Scientist: The target is an anti-sigma factor antagonist: MSVNTQVSADGQKLTISIKGRFDFAKHQAFRDSFGQVDNQRLNAIVVDLKEVTYLDSSALGMLLLLRDHAGGDDSDVRLVNSSSDVRKILAISNFDKLFDIS

The starting binder is a nanobody: EVQLVESGGGLVQPGGSLTLSCAASGFTSGIIQMAWYRQAPGKKRELVAGIYGGGDTFYMDSVKGRFTISRDNAKNSVYLQMNSLRAEDTAVYYCATFYDGSYIGGPPGVIRLWGQGTLVTVSS

Co-folded model of the target and the binder:
């Protein structure tokens, strides 16, 4: 499973875990990971990048679509566990201004 | 000035077709994504279709097989071909982009930009 989802027992936290290359090949699975969840019950969305080896401009666009889905400027989307190489790409794109990155 | 301008909206009968255009001015590089959204009366704005900077396209299930998004890089434009239109497709259609401001001499980082919208009415 290159994209895996978990919803907390109370239904308020969605975790999306991505493995390997984060590129357009994962678009449908990534869209499905949050498209079926009732956002009105969510108060946290976490994208776990621990196993991501590479991401490209399509992946940046997918993360931005997730942010739009979660409420745009009112969203609380966290990107966690990125490697140093992935973290550099996120920093160059100023994603720390749009996401909580740790 | 950086702008998105939609055109092509209008009144069409059920089963008909329209082509929407979205022309981007003020930038030609740094586009991460362009997408079409729509907002029907009394409803939330919803994603319809999009295209990433690399050319890959995606569609929401409600429009797959009926709508086609395409891009003309020379004209810096994105098109939405809408076929087999239904009353439920009636909405204001917005073009939107994410782009990197550094490509136009602005601050680095991702910028979200919306067009002003074009109305599509599907009615007999």
């Amino acid at each position: 499973m290159s994209v895996n989802t978990q919803v907390s027992a109370d239904g308020q936290k969605l975790t999306i875990s991505i493995k390997g290359r984060f590129d357009f090949a994962k678009h449908q699975a990534f869209r499905d990971s949050f498209g079926q969840v009732d956002n009105q019950r969510l108060n946290a969305i976490v994208v776990d990048l621990k196993e991501v080896t590479y991401l490209d401009s399509s992946a940046l666009g997918m993360l931005l679509l997730l942010r739009d889905h979660a409420g745009g400027d009112d969203s609380d989307v966290r990107l966690v566990n990125s490697s140093s190489d992935v973290r550099k790409i996120l920093a160059i794109s100023n994603f720390d201004k749009l996401f909580d990155i740790s | 000035e950086v702008q998105l301008v939609e055109s092509g909206g209008g009144l069409v009968q059920p089963g008909g077709s329209l082509t929407l255009s979205c022309a981007a001015s003020g930038f030609t590089s740094g586009i991460i994504q362009m997408a079409w959204y729509r907002q029907a009366p009394g409803k939330k704005r919803e994603l319809v279709a999009g295209i990433y900077g690399g050319g890959d396209t995606f569609y929401m299930d409600s429009v797959k097989g009926r709508f086609t998004i395409s891009r003309d890089n020379a004209k810096n434009s994105v098109y939405l071909q809408m076929n087999s239109l239904r009353a439920e497709d009636t909405a204001v259609y917005y073009c939107a982009t994410f782009y990197d401001g550094s490509y136009i001499g602005g601050p680095p980082g991702v910028i979200r930009l919306w067009g002003q919208g074009t109305l599509v009415t599907v009615s007999s």

Where do they meet?

Colleague: On a mostly helical target surface, where F24, L64, L65, F95 and L98 offer hydrophobic contact and H27 and D68 offer polar partners. Structures and binding outcomes alike are computed, not measured. Numbering is sequential along each chain, not by antibody convention. Mutations are always in the binder, and the residues they contact are the target's.

Scientist: D56 in CDR2 rests against F24, and R112 in CDR3 forms a salt bridge with D68. Does D56L+R112M enhance binding?

Colleague: No, predicted binding is greatly diminished, with no reliable pose. Methionine cannot keep the salt bridge, which may contribute.

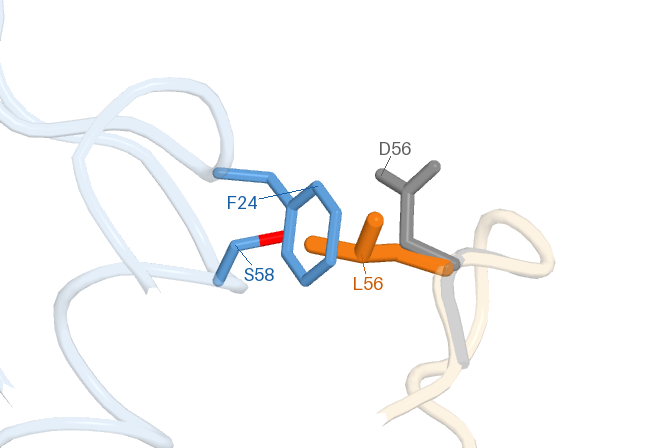
D56L overlaid on the earlier pose near target F24 and S58, with the old side chain gray, the new orange and target residues blue. The close-ups each come from a single predicted structure, whose polar contacts are dashed; the text follows the consensus of the predictions, so the two can differ.

Scientist: Q33 in CDR1 contacts L65. In CDR3, P108's backbone hydrogen-bonds to N94, and G109 grazes S93 and N94. Is Q33W+P108H+G109L a gain, a loss or neutral?

Colleague: A large predicted loss, with no clear placement. Three bulkier residues may crowd the interface.

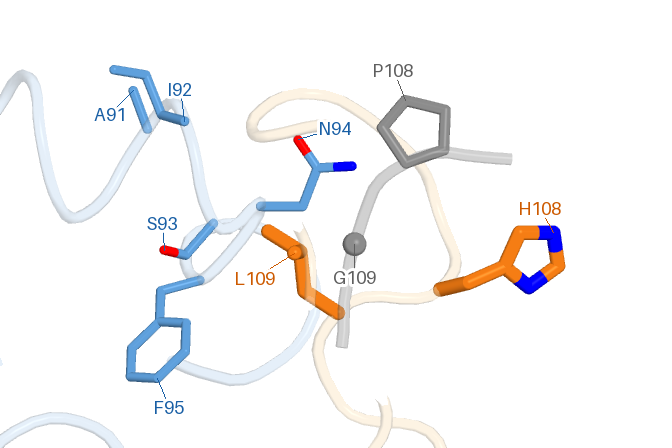
G109L and P108H on the earlier pose, near target S93 and N94.

Scientist: In CDR2, Y52 contacts F24, S58 and G61 and hydrogen-bonds to H27, while F58 meets H27 and L65. How does Y52S+F58S+P108S look?

Colleague: Poor; modelled binding deteriorates sharply and the pose is uncertain. Serines probably cannot cover the surface that two aromatic rings do.

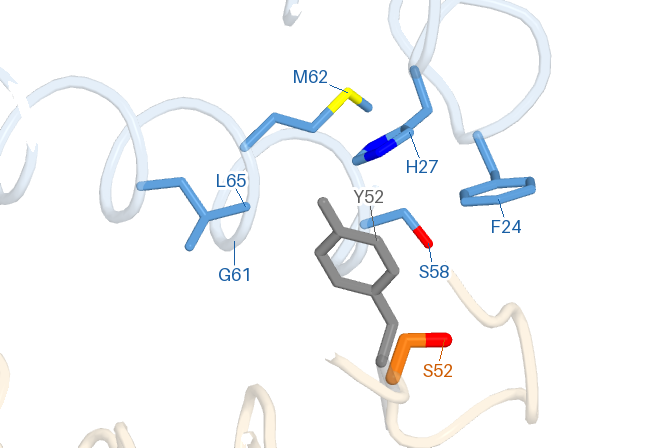
Y52S on the earlier pose, near target F24, H27 and G61.

Scientist: I32 in CDR1 skims target S57, L60, G61 and L64, and D56 meets F24. Does I32M+D56S bind more or less avidly than the start?

Colleague: Far less avidly, by prediction. There is no dependable pose, and those modest contacts don't explain why.

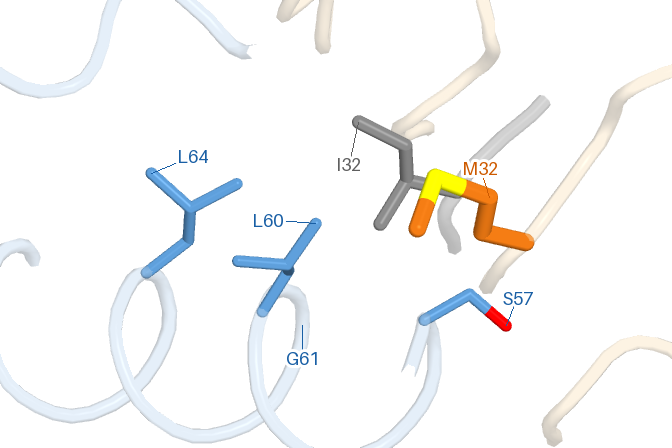
I32M beside target S57, L60, G61 and L64.

Scientist: Q33 meets L65, T57 in CDR2 brushes F24, and P108 bonds to N94. Would Q33T+T57I+P108R hurt the binder's grip?

Colleague: No, it is expected to improve it greatly, making this the best design so far. T33 sits against G61, and I57 still only brushes F24. R108 keeps the N94 bond, contacts I92 and hydrogen-bonds to its backbone. Y52 also reaches L65, and D56 hydrogen-bonds to target S58. Shorter threonine may allow closer seating, but no mutation can be credited alone.

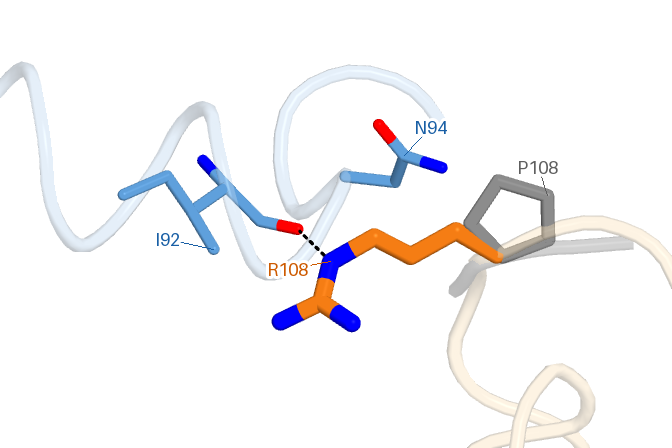
P108R beside target I92 and N94.

Scientist: Those three carry forward. G106 in CDR3 has no lasting contact, while R108 holds I92 and N94. Is binding enhanced by G106S+R108P?

Colleague: No, computed binding is much diminished, without a trustworthy pose. Losing arginine's contacts or glycine's flexibility could be responsible.

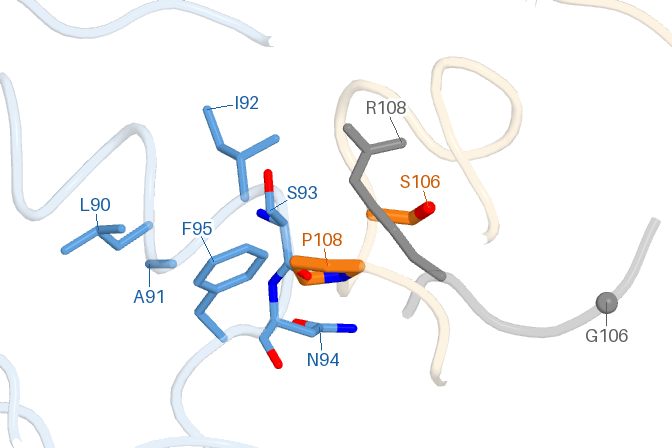
R108P and G106S on the earlier pose, near target I92 and N94.

Scientist: I32 now contacts L64, Y52 spans the patch from F24 to L65, and R112 pairs with D68. Label I32L+Y52M+R112E as gain, loss or neutral.

Colleague: A heavy loss in the prediction, with placement unresolved. Glutamate may repel D68, and methionine lacks tyrosine's ring and hydroxyl.

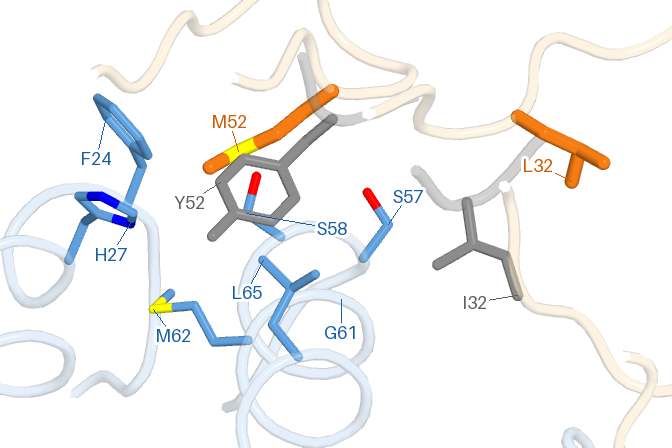
Y52M and I32L on the earlier pose, near target F24, H27 and G61.

Scientist: Y52 bonds to H27, R108 to I92 and N94, and R112 to D68. How does Y52S+R108H+R112G look?

Colleague: Poor; predicted binding falls steeply and no convincing pose emerges. Removing aromatic packing and a salt bridge together is probably costly.

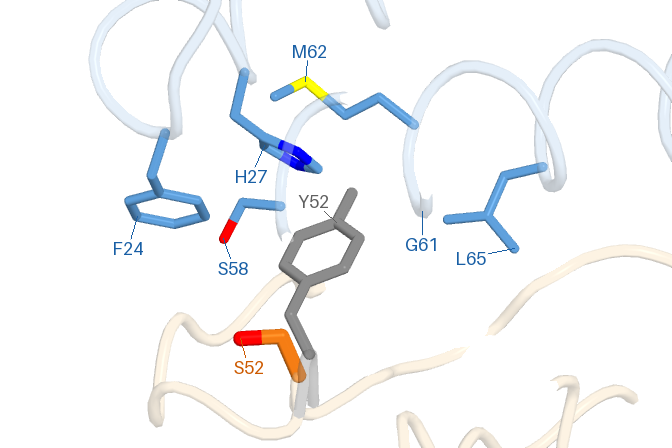
Y52S on the earlier pose, near target H27, M62 and L65.

Scientist: F98 in CDR3 lies against L64 and D68, and R108 still holds I92 and N94. Does F98Y+R108P bind more or less avidly than the best design so far?

Colleague: More avidly, by prediction, so both mutations are kept. Y98 retains the packing and adds hydrogen bonds to D68 and the L64 backbone. P108's backbone bonds to K97, and T33 gains L65. The added hydroxyl plausibly helps by finding polar partners beside a hydrophobic patch, though it isn't tested alone. Arginine at 108 is evidently dispensable here.

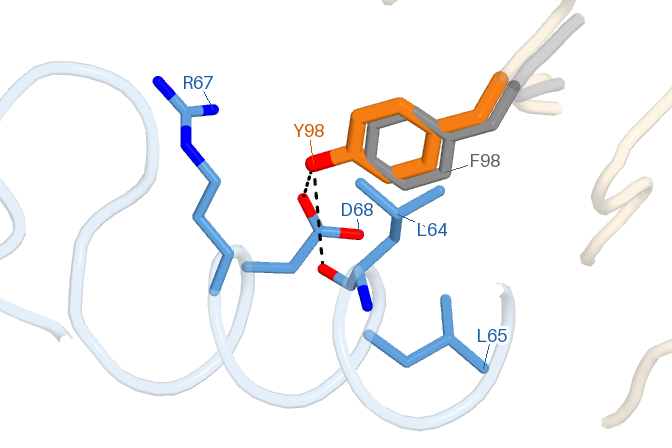
F98Y beside target L64, L65, R67 and D68.

Scientist: T33 touches G61 and L65, while I104 in CDR3 has no regular partner. Would T33F+I104L hurt this new design's grip?

Colleague: Yes, it would markedly weaken modelled binding. F33 contacts G61, L64 and L65, and L104 stays unengaged. Binder L47 gains L65 and D100 bonds to N94, but Y98 loses its bond to the L64 backbone and V110 loses L64. The ring may wedge CDR3 away from that helix.

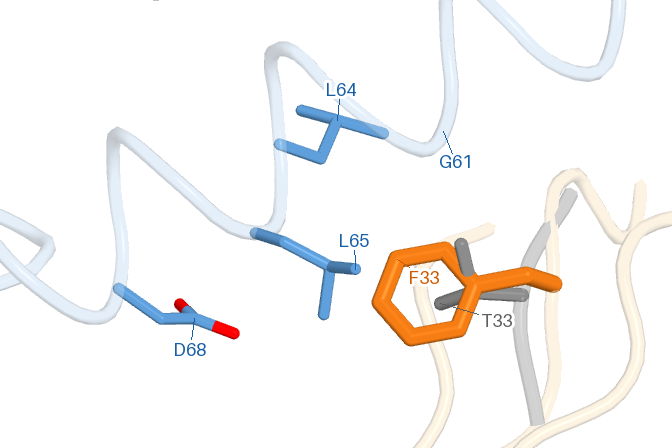
T33F beside target G61, L64 and L65.

Scientist: I57 grazes F24, Y98 bonds to L64 and D68, and V110 in CDR3 nestles among L64, F95 and L98. Does I57P+Y98L+V110L enhance binding?

Colleague: No, it is predicted to be severely diminished, with no settled pose. Leucine cannot make tyrosine's side-chain hydrogen bonds, and proline may distort CDR2.

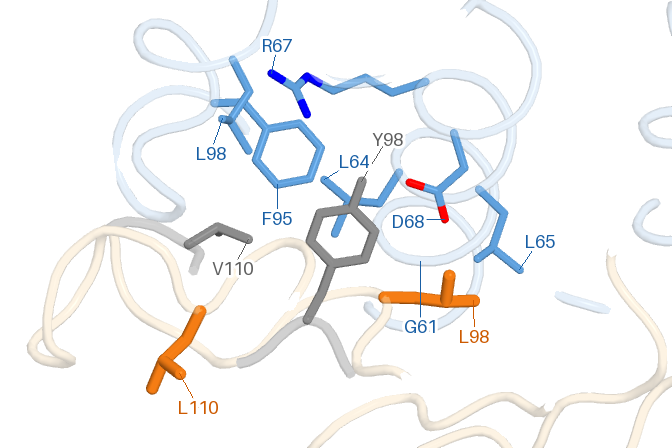
Y98L and V110L on the earlier pose, near target L64, D68 and F95.

Scientist: F58 covers F24, H27 and L65, and P108's backbone bonds to K97. Is F58L+P108A a gain, a loss or neutral?

Colleague: A large computed loss, leaving the pose in doubt. Leucine may cover that patch less well, and alanine may loosen CDR3.

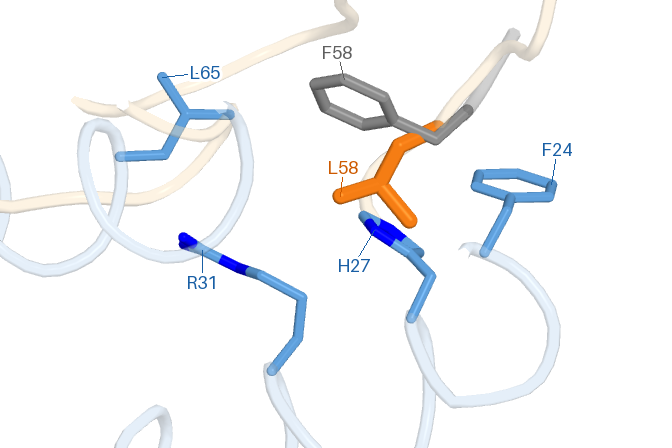
F58L on the earlier pose, near target F24, H27 and L65.

Scientist: I57 only skims F24, whereas Y98 bonds to L64 and D68. How does reverting both, I57T+Y98F, look?

Colleague: Poor; expected binding deteriorates greatly. T57 still skims F24, and F98 keeps the packing without the hydrogen bonds. T33 loses G61, D56 its bond to target S58, and F58 its contact with F24. Only Q33T remains from the accepted mutations, suggesting that I57, Y98 or both matter.

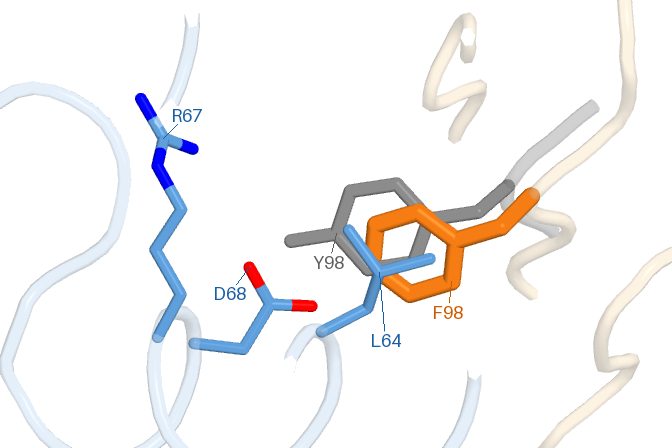
Y98F beside target L64, R67 and D68.

Scientist: Y52 spreads across the patch around H27, and G109 lightly touches N94. Does Y52S+G109E bind more or less avidly?

Colleague: Far less avidly in the model, with no credible pose. Serine probably leaves a gap, though replacing glycine could also strain CDR3.

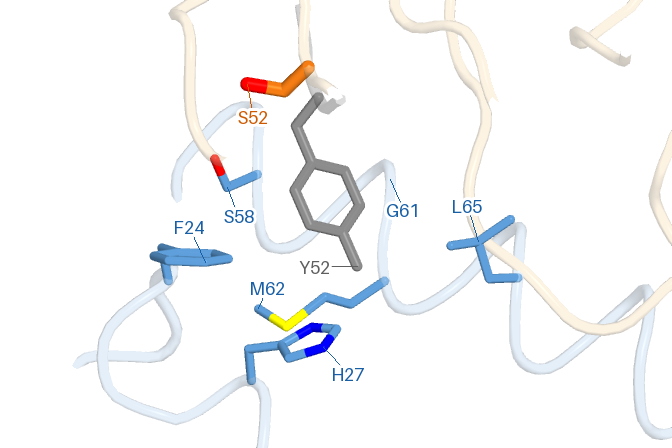
Y52S on the earlier pose, near target F24, H27 and M62.

Scientist: I57 brushes F24, and R112 pairs with D68. Would I57L+R112N hurt the grip?

Colleague: Yes, predicted binding weakens drastically and placement is uncertain. Asparagine is short and neutral, so the missing salt bridge is a likely contributor.

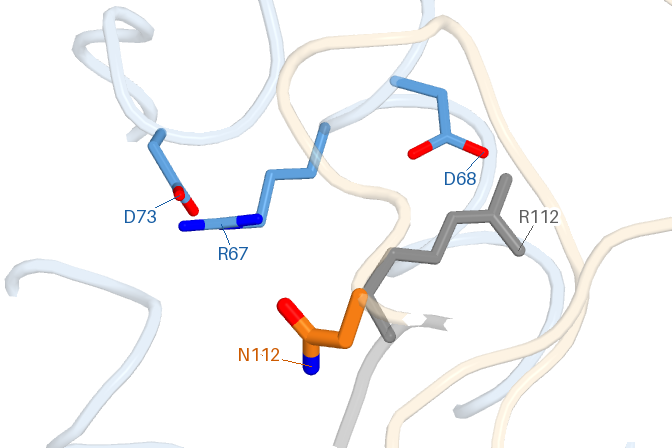
R112N on the earlier pose, near target R67, D68 and D73.

Scientist: D56 contacts F24 and bonds to target S58, while Y98 bonds to L64 and D68. Is binding enhanced by D56M+Y98F?

Colleague: No, modelled binding is greatly diminished, and the binder sits differently. M56 meets H27, M62 and L65, while F98 meets target L64 and L98. The lost hydrogen bonds may have helped set the orientation.

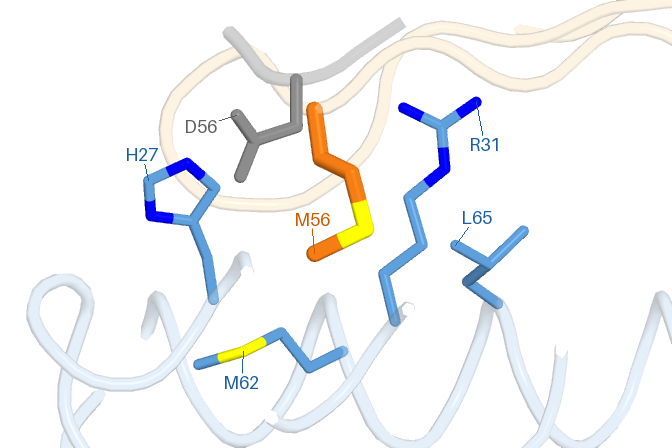
D56M near target H27, M62 and L65, with the old binder overlaid on the new pose.

Scientist: Y98's ring lies on L64 and D68, and G109 grazes N94. Label Y98N+G109R as gain, loss or neutral.

Colleague: A major predicted loss, without a reliable pose. Asparagine is polar but probably too short to replace tyrosine, and arginine may crowd the loop.

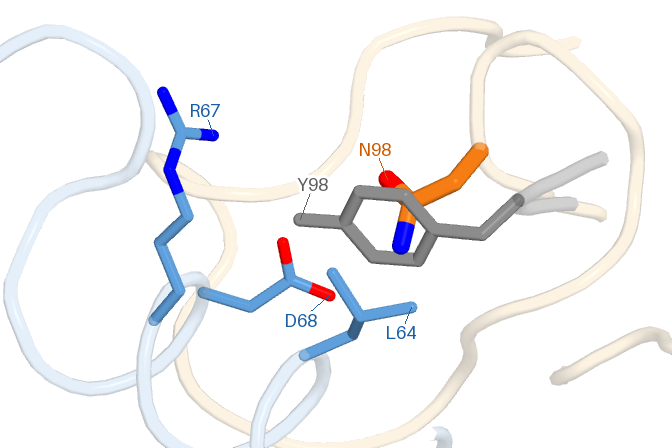
Y98N on the earlier pose, near target L64, R67 and D68.

Scientist: F58 contacts F24, H27 and L65, Y98 holds L64 and D68, and V110 meets L64, F95 and L98. How does F58Y+Y98R+V110M look?

Colleague: Poor; computed binding drops sharply, with no clear pose. Arginine could in principle pair with D68, but these longer side chains may not fit.

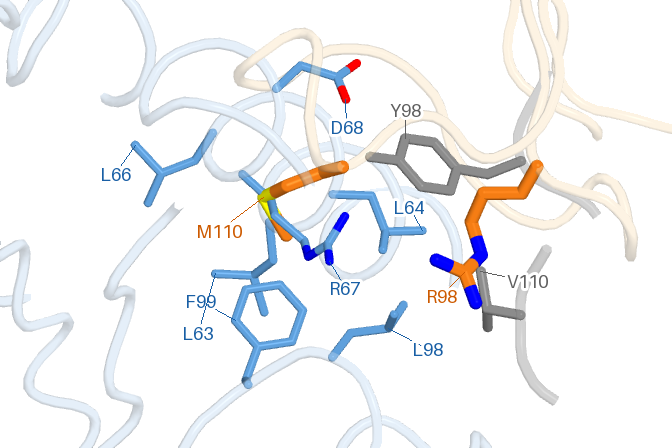
V110M and Y98R on the earlier pose, near target L64, D68 and L98.

Scientist: D56 engages target F24 and S58, and V110 occupies the hydrophobic patch by F95. Does D56W+V110M bind more or less avidly than the best design so far?

Colleague: Much less avidly, by prediction, and the pose is unresolved. Tryptophan probably forfeits the S58 bond, while methionine may overfill valine's space.

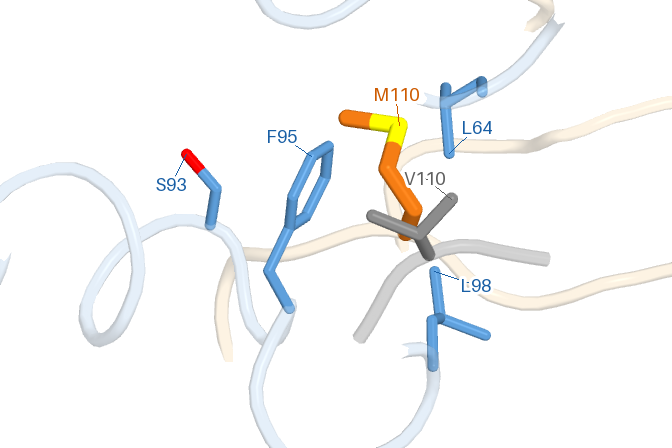
V110M beside target L64, F95 and L98.

Scientist: Which design is best overall?

Colleague: Q33T+T57I+F98Y, with position 108 back to proline. It has a confidently modelled interface and is predicted to bind far better than the start.

Its sequence is: EVQLVESGGGLVQPGGSLTLSCAASGFTSGIITMAWYRQAPGKKRELVAGIYGGGDIFYMDSVKGRFTISRDNAKNSVYLQMNSLRAEDTAVYYCATYYDGSYIGGPPGVIRLWGQGTLVTVSS

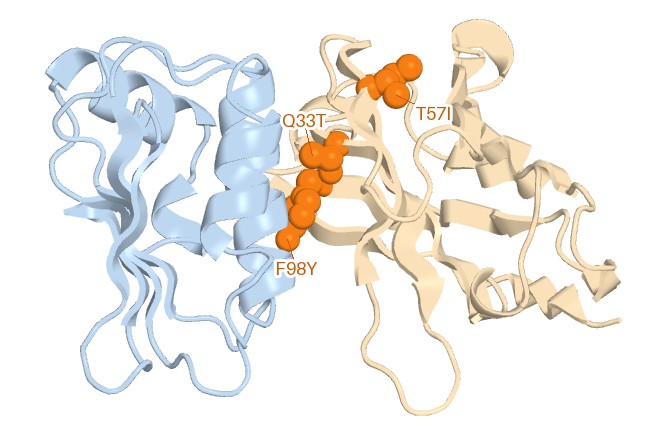
The final complex, with the target pale blue, the binder pale orange and side chains that differ from the start as orange spheres.

Scientist: What does this target want from a binder?

Colleague: The predictions favor aromatic packing supported by well-placed polar groups. Binder Y52 and F58 cover target F24, H27 and L65, with D56 bonding to target S58 alongside. Binder Y98, R112 and framework Y37 converge on target D68, supplying hydrogen bonds and a positive charge. Compact T33 suits target G61 and L65, I32 meets L64, and V110 fits among L64, F95 and L98. Binder I57 belongs to the favored combination, though its faint contact doesn't explain a benefit. Position 108 bonds through its backbone, and both proline and arginine appear in improved designs.

The predictions disfavor variants that remove the rings at binder positions 52, 58 or 98, drop the charges at 56 or 112, enlarge T33 or V110, or replace G106 or G109. Since every variant combines mutations, each of these preferences remains an inference.